Interviewer: The target is a MaoC family dehydratase from Hyphomicrobiales: MYQVGHEFSKPYVFTAENIRRFAEEAGDDNPYHRDETKAAASRFGGIIASGPHMSAVLMAVCASSMAGKRDGVGLDFNFRFIKAIPAGTSTSLAWTVTGIEPHAGLKGDLVTLDGRIVDEAGKVYVTCQARTVVWPDKAGV

The starting nanobody, numbered sequentially along its chain, is: DVQLQASGGGSVQAGGSLRLSCVASQNIYSFAVTGWYRQVPGSQRERVALILAGRIIYAGSVEGRFTISRDNAKNSIYLQMNNLKPEDSAVYYCRANNDREYWGQGTQVTVSS

The two are predicted to dock like this:
Amino acid sequence: MYQVGHEFSKPYVFTAENIRRFAEEAGDDNPYHRDETKAAASRFGGIIASGPHMSAVLMAVCASSMAGKRDGVGLDFNFRFIKAIPAGTSTSLAWTVTGIEPHAGLKGDLVTLDGRIVDEAGKVYVTCQARTVVWPDKAGV
Amino acid sequence: DVQLQASGGGSVQAGGSLRLSCVASQNIYSFAVTGWYRQVPGSQRERVALILAGRIIYAGSVEGRFTISRDNAKNSIYLQMNNLKPEDSAVYYCRANNDREYWGQGTQVTVSS
Repeated sequence: MYQVGHEFSKPYVFTAENIRRFAEEAGDDNPYHRDETKAAASRFGGIIASGPHMSAVLMAVCASSMAGKRDGVGLDFNFRFIKAIPAGTSTSLAWTVTGIEPHAGLKGDLVTLDGRIVDEAGKVYVTCQARTVVWPDKAGV
Repeated sequence: DVQLQASGGGSVQAGGSLRLSCVASQNIYSFAVTGWYRQVPGSQRERVALILAGRIIYAGSVEGRFTISRDNAKNSIYLQMNNLKPEDSAVYYCRANNDREYWGQGTQVTVSS
């Protein structure tokens, strides 16, 4: 299952509601995530998703790919924020495994992945390069 | 810098087939989006077929007739176009997009009735 070229994804819609809710939970007071009037007057023309929100939902797809199967930890995630995501945008949160090699220090596999947030029009909003370590389960998988 | 070289266009009768190829100068699988667009004079380029994070998306007008594929070892994407119609006549452009987008030079497809 976990091999170079393996891809996994989840559909996700950024709504004004979930953008606001995430900003509140994160303590992010930027009005472009909460205040429709100020956001409409901005260069974005409306509510946009925050960087932390975009990062969190993309990372969660990567973390969930391991849930209940193998132990794993993230080492680093390097995000590039390419375009703002307006409220109402339907996206795909997606990852591709780009490398797997032994990690001697942690005695597991170092798995590298490319992540992205895209839409069906082919627009790219976010890219991410990630490094994780994954350990085999009791069956050696 | 990434270079995309499109080929395989030509003239065919309606009902015929063509296969377009696009070769990238770098790893094609490293782009978040790759695919084909087309343009008739005086119009905007329109999406034909995309490979997007493990999904394939077709324009409704070509679904069932066109097939996009990718060969990572050859750094190439292809568009198999079957049951061609005169309205499929256009310049076809391949595209690769990540944090920056790249376009091939285009290849002309002409379908006569």

All structures and effects on binding here are computed predictions, not measurements.

What happens with G54S in the binder's CDR2 and N98P in CDR3?

Designer: This variant is predicted to bind much more weakly than the starting design, which remains the reference. The backbone of Gly54 hydrogen-bonds to target Glu7, while Asn98 only grazes target Val124 and Thr127. The variant has no reliable placement. Both substitutions restrict backbone geometry, so either could be responsible.

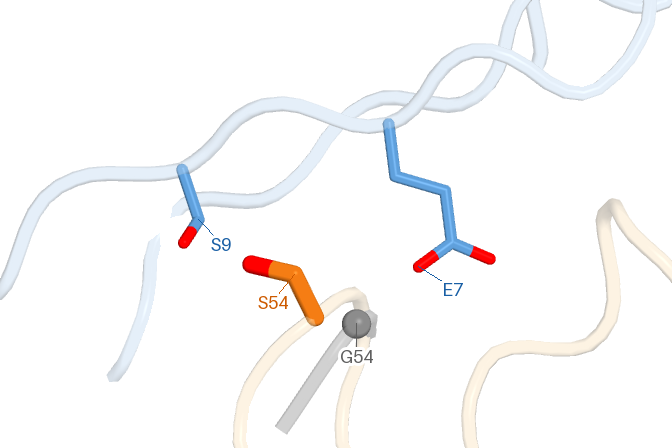
G54S near target Glu7 and Ser9, with the old side chain gray, the new one orange and target residues blue. In every panel, a dashed line is a polar contact in that particular model; the text goes by what most predictions agree on, which may be fewer bonds.

Interviewer: What about I57E in CDR2?

Designer: Predicted affinity is lower. Ile57 rests against target Glu120, and with glutamate there the binding mode becomes uncertain. Repulsion between neighboring negative charges is a plausible cause.

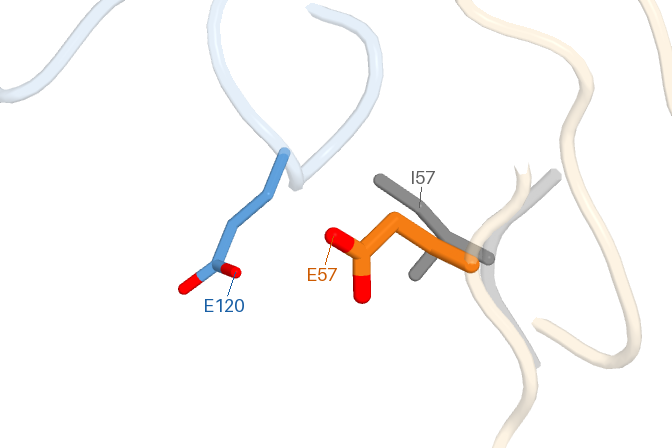
I57E beside target Glu120.

Interviewer: And A32Y in CDR1?

Designer: It is predicted to be very damaging. Ala32 nestles against target Arg116 and Val124, probably leaving too little room for a tyrosine ring, and no convincing complex emerges.

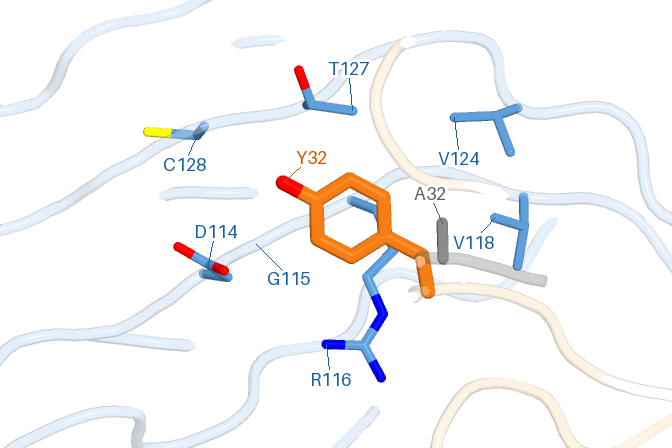
A32Y among target residues including Arg116, Val118 and Val124.

Interviewer: How do L50G and L52F fare together in CDR2?

Designer: They make a poorer predicted binder. Leu50 lightly brushes target Glu120, Ala121 and Gly122, and Leu52 makes a hydrophobic contact with target Val118. The variant cannot be placed with confidence. Glycine may leave a cavity, or phenylalanine may fit badly, but the effects cannot be separated.

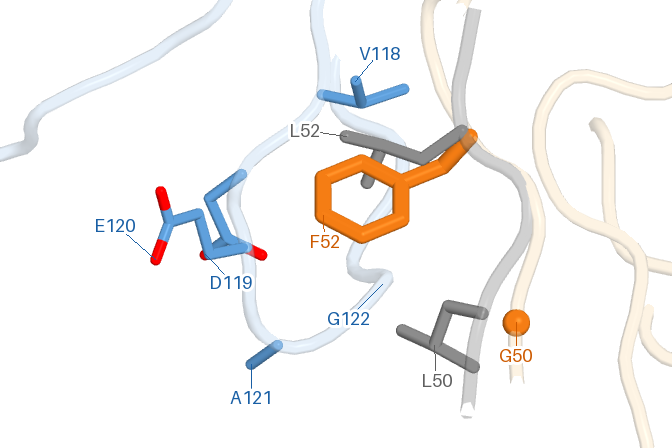
L50G and L52F beside the target stretch from Val118 to Gly122.

Interviewer: What does N97D do in CDR3?

Designer: It is predicted to be advantageous and becomes the reference. Asn97 lies against target Val124 and hydrogen-bonds to the backbone of target Gly122. Asp97 keeps only the Val124 contact, but the backbone of binder Phe31 gains a hydrogen bond to target Arg116, and binder Arg55 settles against target Glu120. The benefit may come from these adjustments elsewhere.

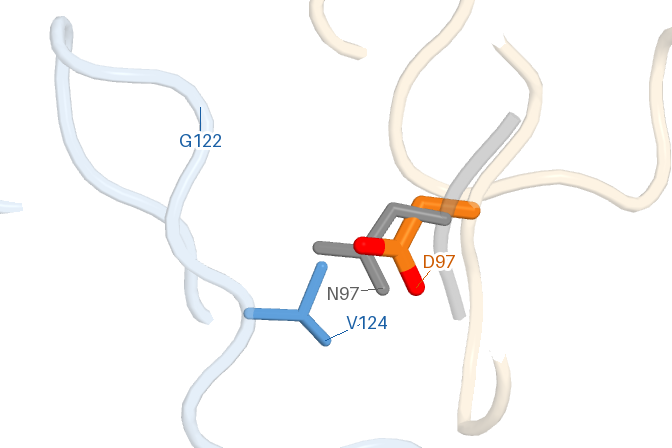
N97D with target Gly122 and Val124.

Interviewer: And S30R in CDR1?

Designer: This variant is predicted to bind more tightly, so Arg30 joins Asp97 in the reference. Ser30 hardly reaches target Asp114 and Arg116. The longer arginine lies against target Thr98 and Asp114 and forms a salt bridge with the aspartate, so reach and complementary charge probably both help.

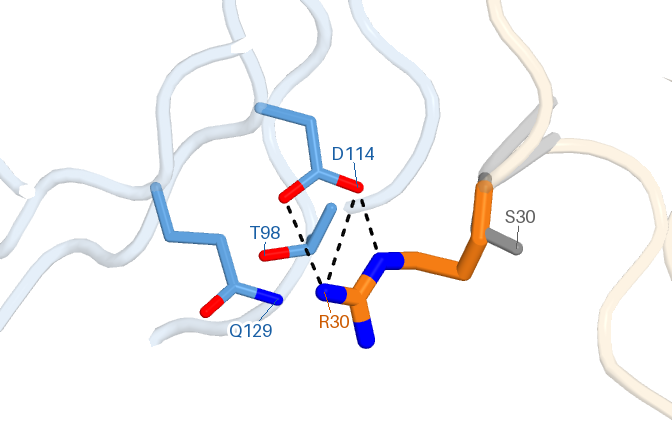
S30R with target Thr98, Asp114 and Gln129.

Interviewer: What follows from R95H in CDR3?

Designer: Predicted affinity is far lower. Arg95 hydrogen-bonds to the backbone of target Gly122, whereas histidine makes no consistent contact with the target. It is probably too short to span the gap.

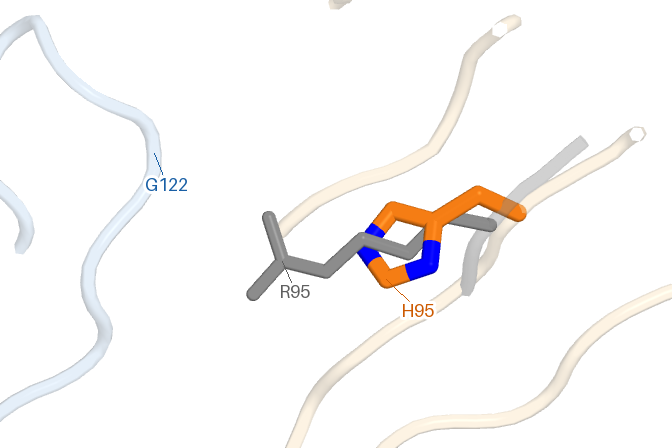
R95H near target Gly122.

Interviewer: How about N98S in the same loop?

Designer: It is predicted to be tolerated, with essentially no change, and the reference keeps Asn98. That asparagine now rests on target Thr127, while serine only skims target Ile82, Val124 and Thr127. Gains elsewhere may compensate: binder Val33 meets target Val118, and binder Asp99 hydrogen-bonds to target Thr127.

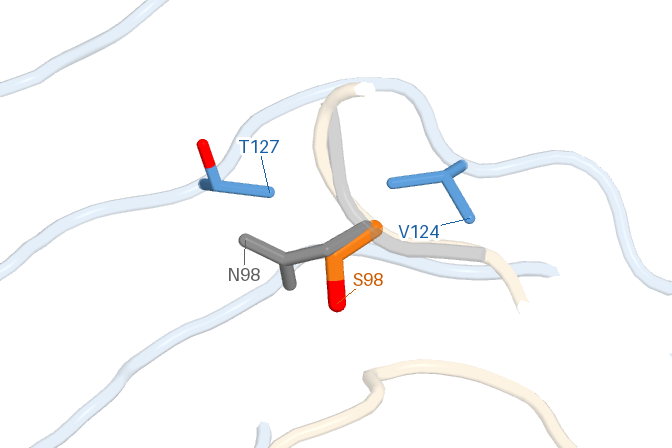
N98S with target Val124 and Thr127.

Interviewer: What if CDR3 takes both N98F and D99K?

Designer: The variant scores far below the reference, and the binder shifts on the target. Position 98 trades target Thr127 for Thr98 and Asp114. The salt bridge from Asp99 to target Arg80 disappears, with Lys99 only grazing target Asp114 and Gln129.

In CDR1, Tyr29 loses target Val4 and Thr98, and Arg30 also loses its packing against Thr98. Binder Phe31 picks up target Val4 and Thr96, and binder Tyr37 hydrogen-bonds to the backbone of target Ala121, apparently without making up the loss. Either substitution could drive the shift.

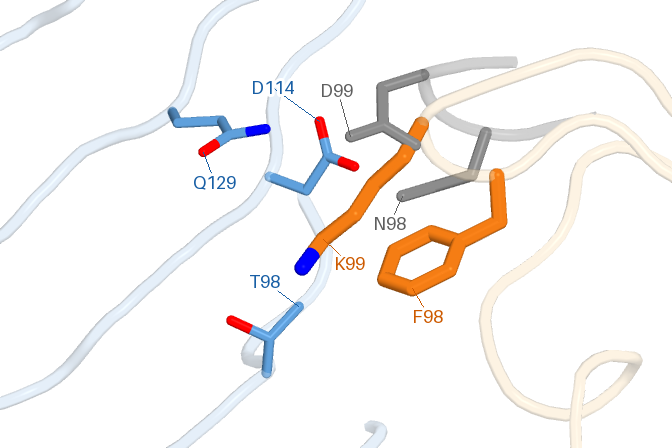
N98F and D99K near target Thr98, Asp114 and Gln129, with the old binder laid onto the new pose.

Interviewer: What about L50K in CDR2?

Designer: It is predicted to be severely damaging, leaving no dependable pose. Leu50 has only glancing contact with target Glu120 through Gly122, so lost contacts explain little. A charge may be hard to accommodate here, or leucine may support the binder's own structure.

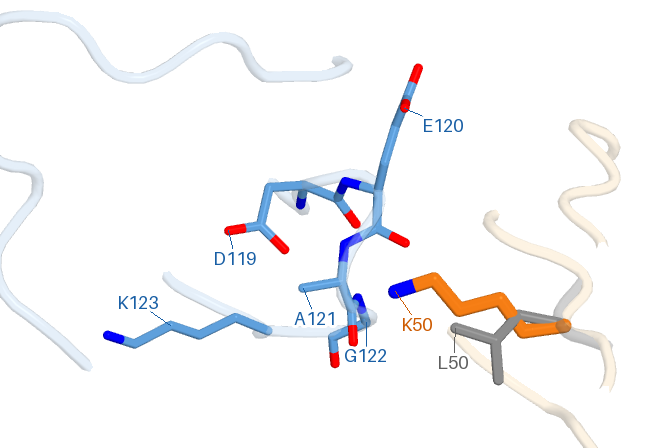
L50K near target Asp119 through Lys123, with the variant laid onto the earlier design's pose.

Interviewer: And R30E in CDR1 with L50V in CDR2?

Designer: This is a much poorer predicted binder, with no clear binding mode. Glutamate replaces the arginine that pairs with target Asp114 and rests on target Thr98, plausibly turning attraction into repulsion. Replacing Leu50 may also matter despite its faint contacts, so the charge reversal cannot take all the blame.

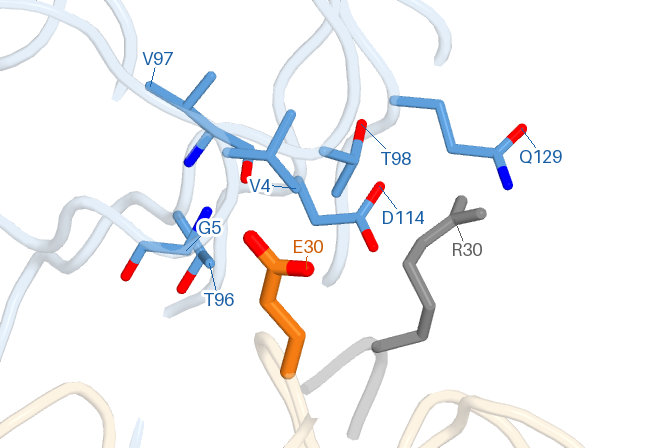
R30E near target Thr98, Asp114 and Gln129, with the variant laid onto the earlier design's pose.

Interviewer: How does V33F in CDR1 fare?

Designer: It is predicted to bind far more weakly. Val33 sits against target Gly122 and Val124, and with phenylalanine the binder finds no convincing position. As at neighboring Ala32, the space seems too tight for an aromatic ring.

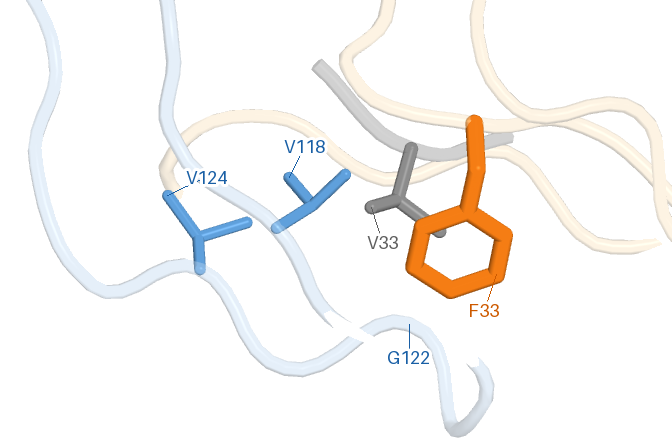
V33F with target Val118, Gly122 and Val124.

Interviewer: What does R95P do in CDR3?

Designer: It scores far below the reference, and its placement is unreliable. Proline cannot supply the hydrogen bond from Arg95 to the backbone of target Gly122, and may also distort the binder's backbone. Together with R95H, this suggests that the position needs a long hydrogen-bond donor.

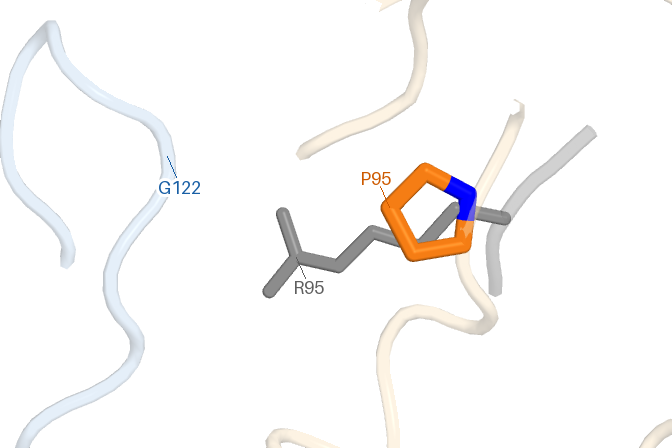
R95P near target Gly122.

Interviewer: And A53Y in CDR2?

Designer: Predicted affinity is much lower, with no well-defined complex. Ala53 lies just within reach of target Glu7, Ser9, Ala94, Thr96 and Arg116. Such light contacts need not mean spare room, since those surrounding residues probably crowd a tyrosine.

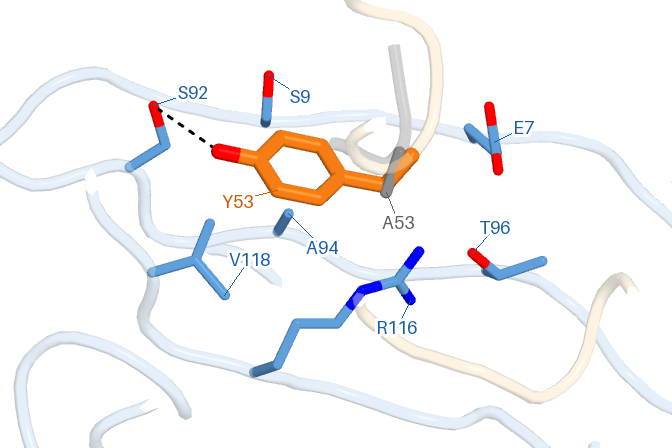
A53Y among target residues including Glu7, Ser9, Ala94, Thr96 and Arg116.

Interviewer: What about I57P in CDR2 with D99G in CDR3?

Designer: Predicted affinity is higher, and both substitutions enter the reference. Pro57 rests against target Glu120 as isoleucine does. Gly99 gives up the salt bridge to target Arg80 and merely brushes target Ile82, Val124 and Thr127. Elsewhere, binder Val33 gains contact with target Val118, while binder Arg55 loses its packing against target Glu120.

Proline might steady CDR2, or glycine might let CDR3 relax, but neither can be credited alone. The Arg80 salt bridge does appear dispensable in this combination.

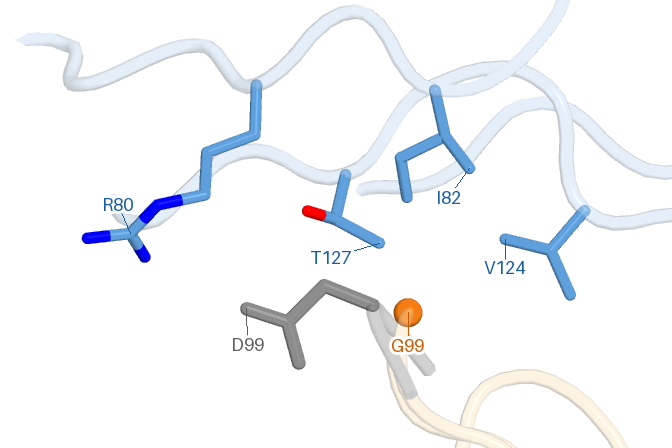
D99G with target Arg80, Ile82, Val124 and Thr127.

Interviewer: And I56T in CDR2?

Designer: It is a better predicted binder and becomes the reference. Neither isoleucine nor threonine contacts the target consistently here, and binder Arg47 loses a hydrogen bond to the backbone of target Glu120. The contacts do not explain this gain.

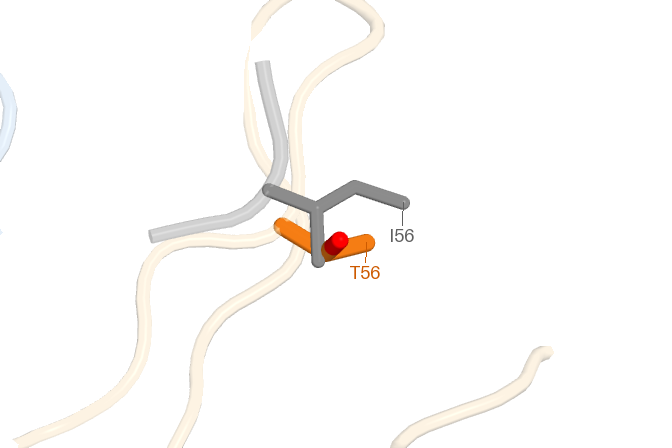
I56T, with no target residue close enough to be drawn.

Interviewer: Which design is best overall?

Designer: The one carrying S30R, I56T, I57P, N97D and D99G. It scores far above the starting design, and its interface is predicted with confidence.

Its sequence is: DVQLQASGGGSVQAGGSLRLSCVASQNIYRFAVTGWYRQVPGSQRERVALILAGRTPYAGSVEGRFTISRDNAKNSIYLQMNNLKPEDSAVYYCRADNGREYWGQGTQVTVSS

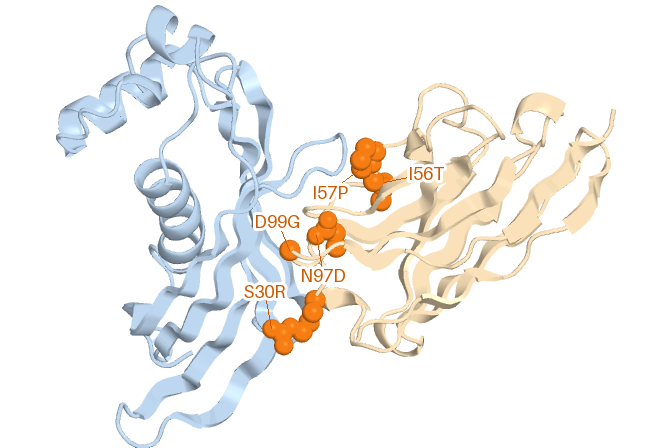
The whole final complex, with the target pale blue, the binder pale orange and side chains that differ from the start as orange spheres.

Interviewer: What does this target want from a binder?

Designer: The predictions favor compact hydrophobic side chains against the target's strands and the loop around Gly122. Binder Ala32 meets target Arg116 and Val124, Val33 meets target Val118, Gly122 and Val124, and Leu52 meets target Val118. A small Ala53 suits CDR2, where its backbone hydrogen-bonds to target Ser9, and binder Tyr29 covers target Val4 and Thr98.

They also favor arginines opposite the target's acidic residues. Binder Arg30 pairs with Asp114, Arg55 with Glu120 and framework Arg70 with Glu7, though only the first pairing is probed by substitution. Binder Arg95 supplies the reach to the target's Gly122 backbone, and aspartate is preferred to asparagine at 97, beside target Val124. Thr56 and the combination of Pro57 and Gly99 are favored in the binder for less clear reasons.

The predictions argue against aromatic rings at binder positions 32, 33 and 53, lysine at 50, histidine or proline at 95, and a negative charge facing target Glu120 or, probably, target Asp114.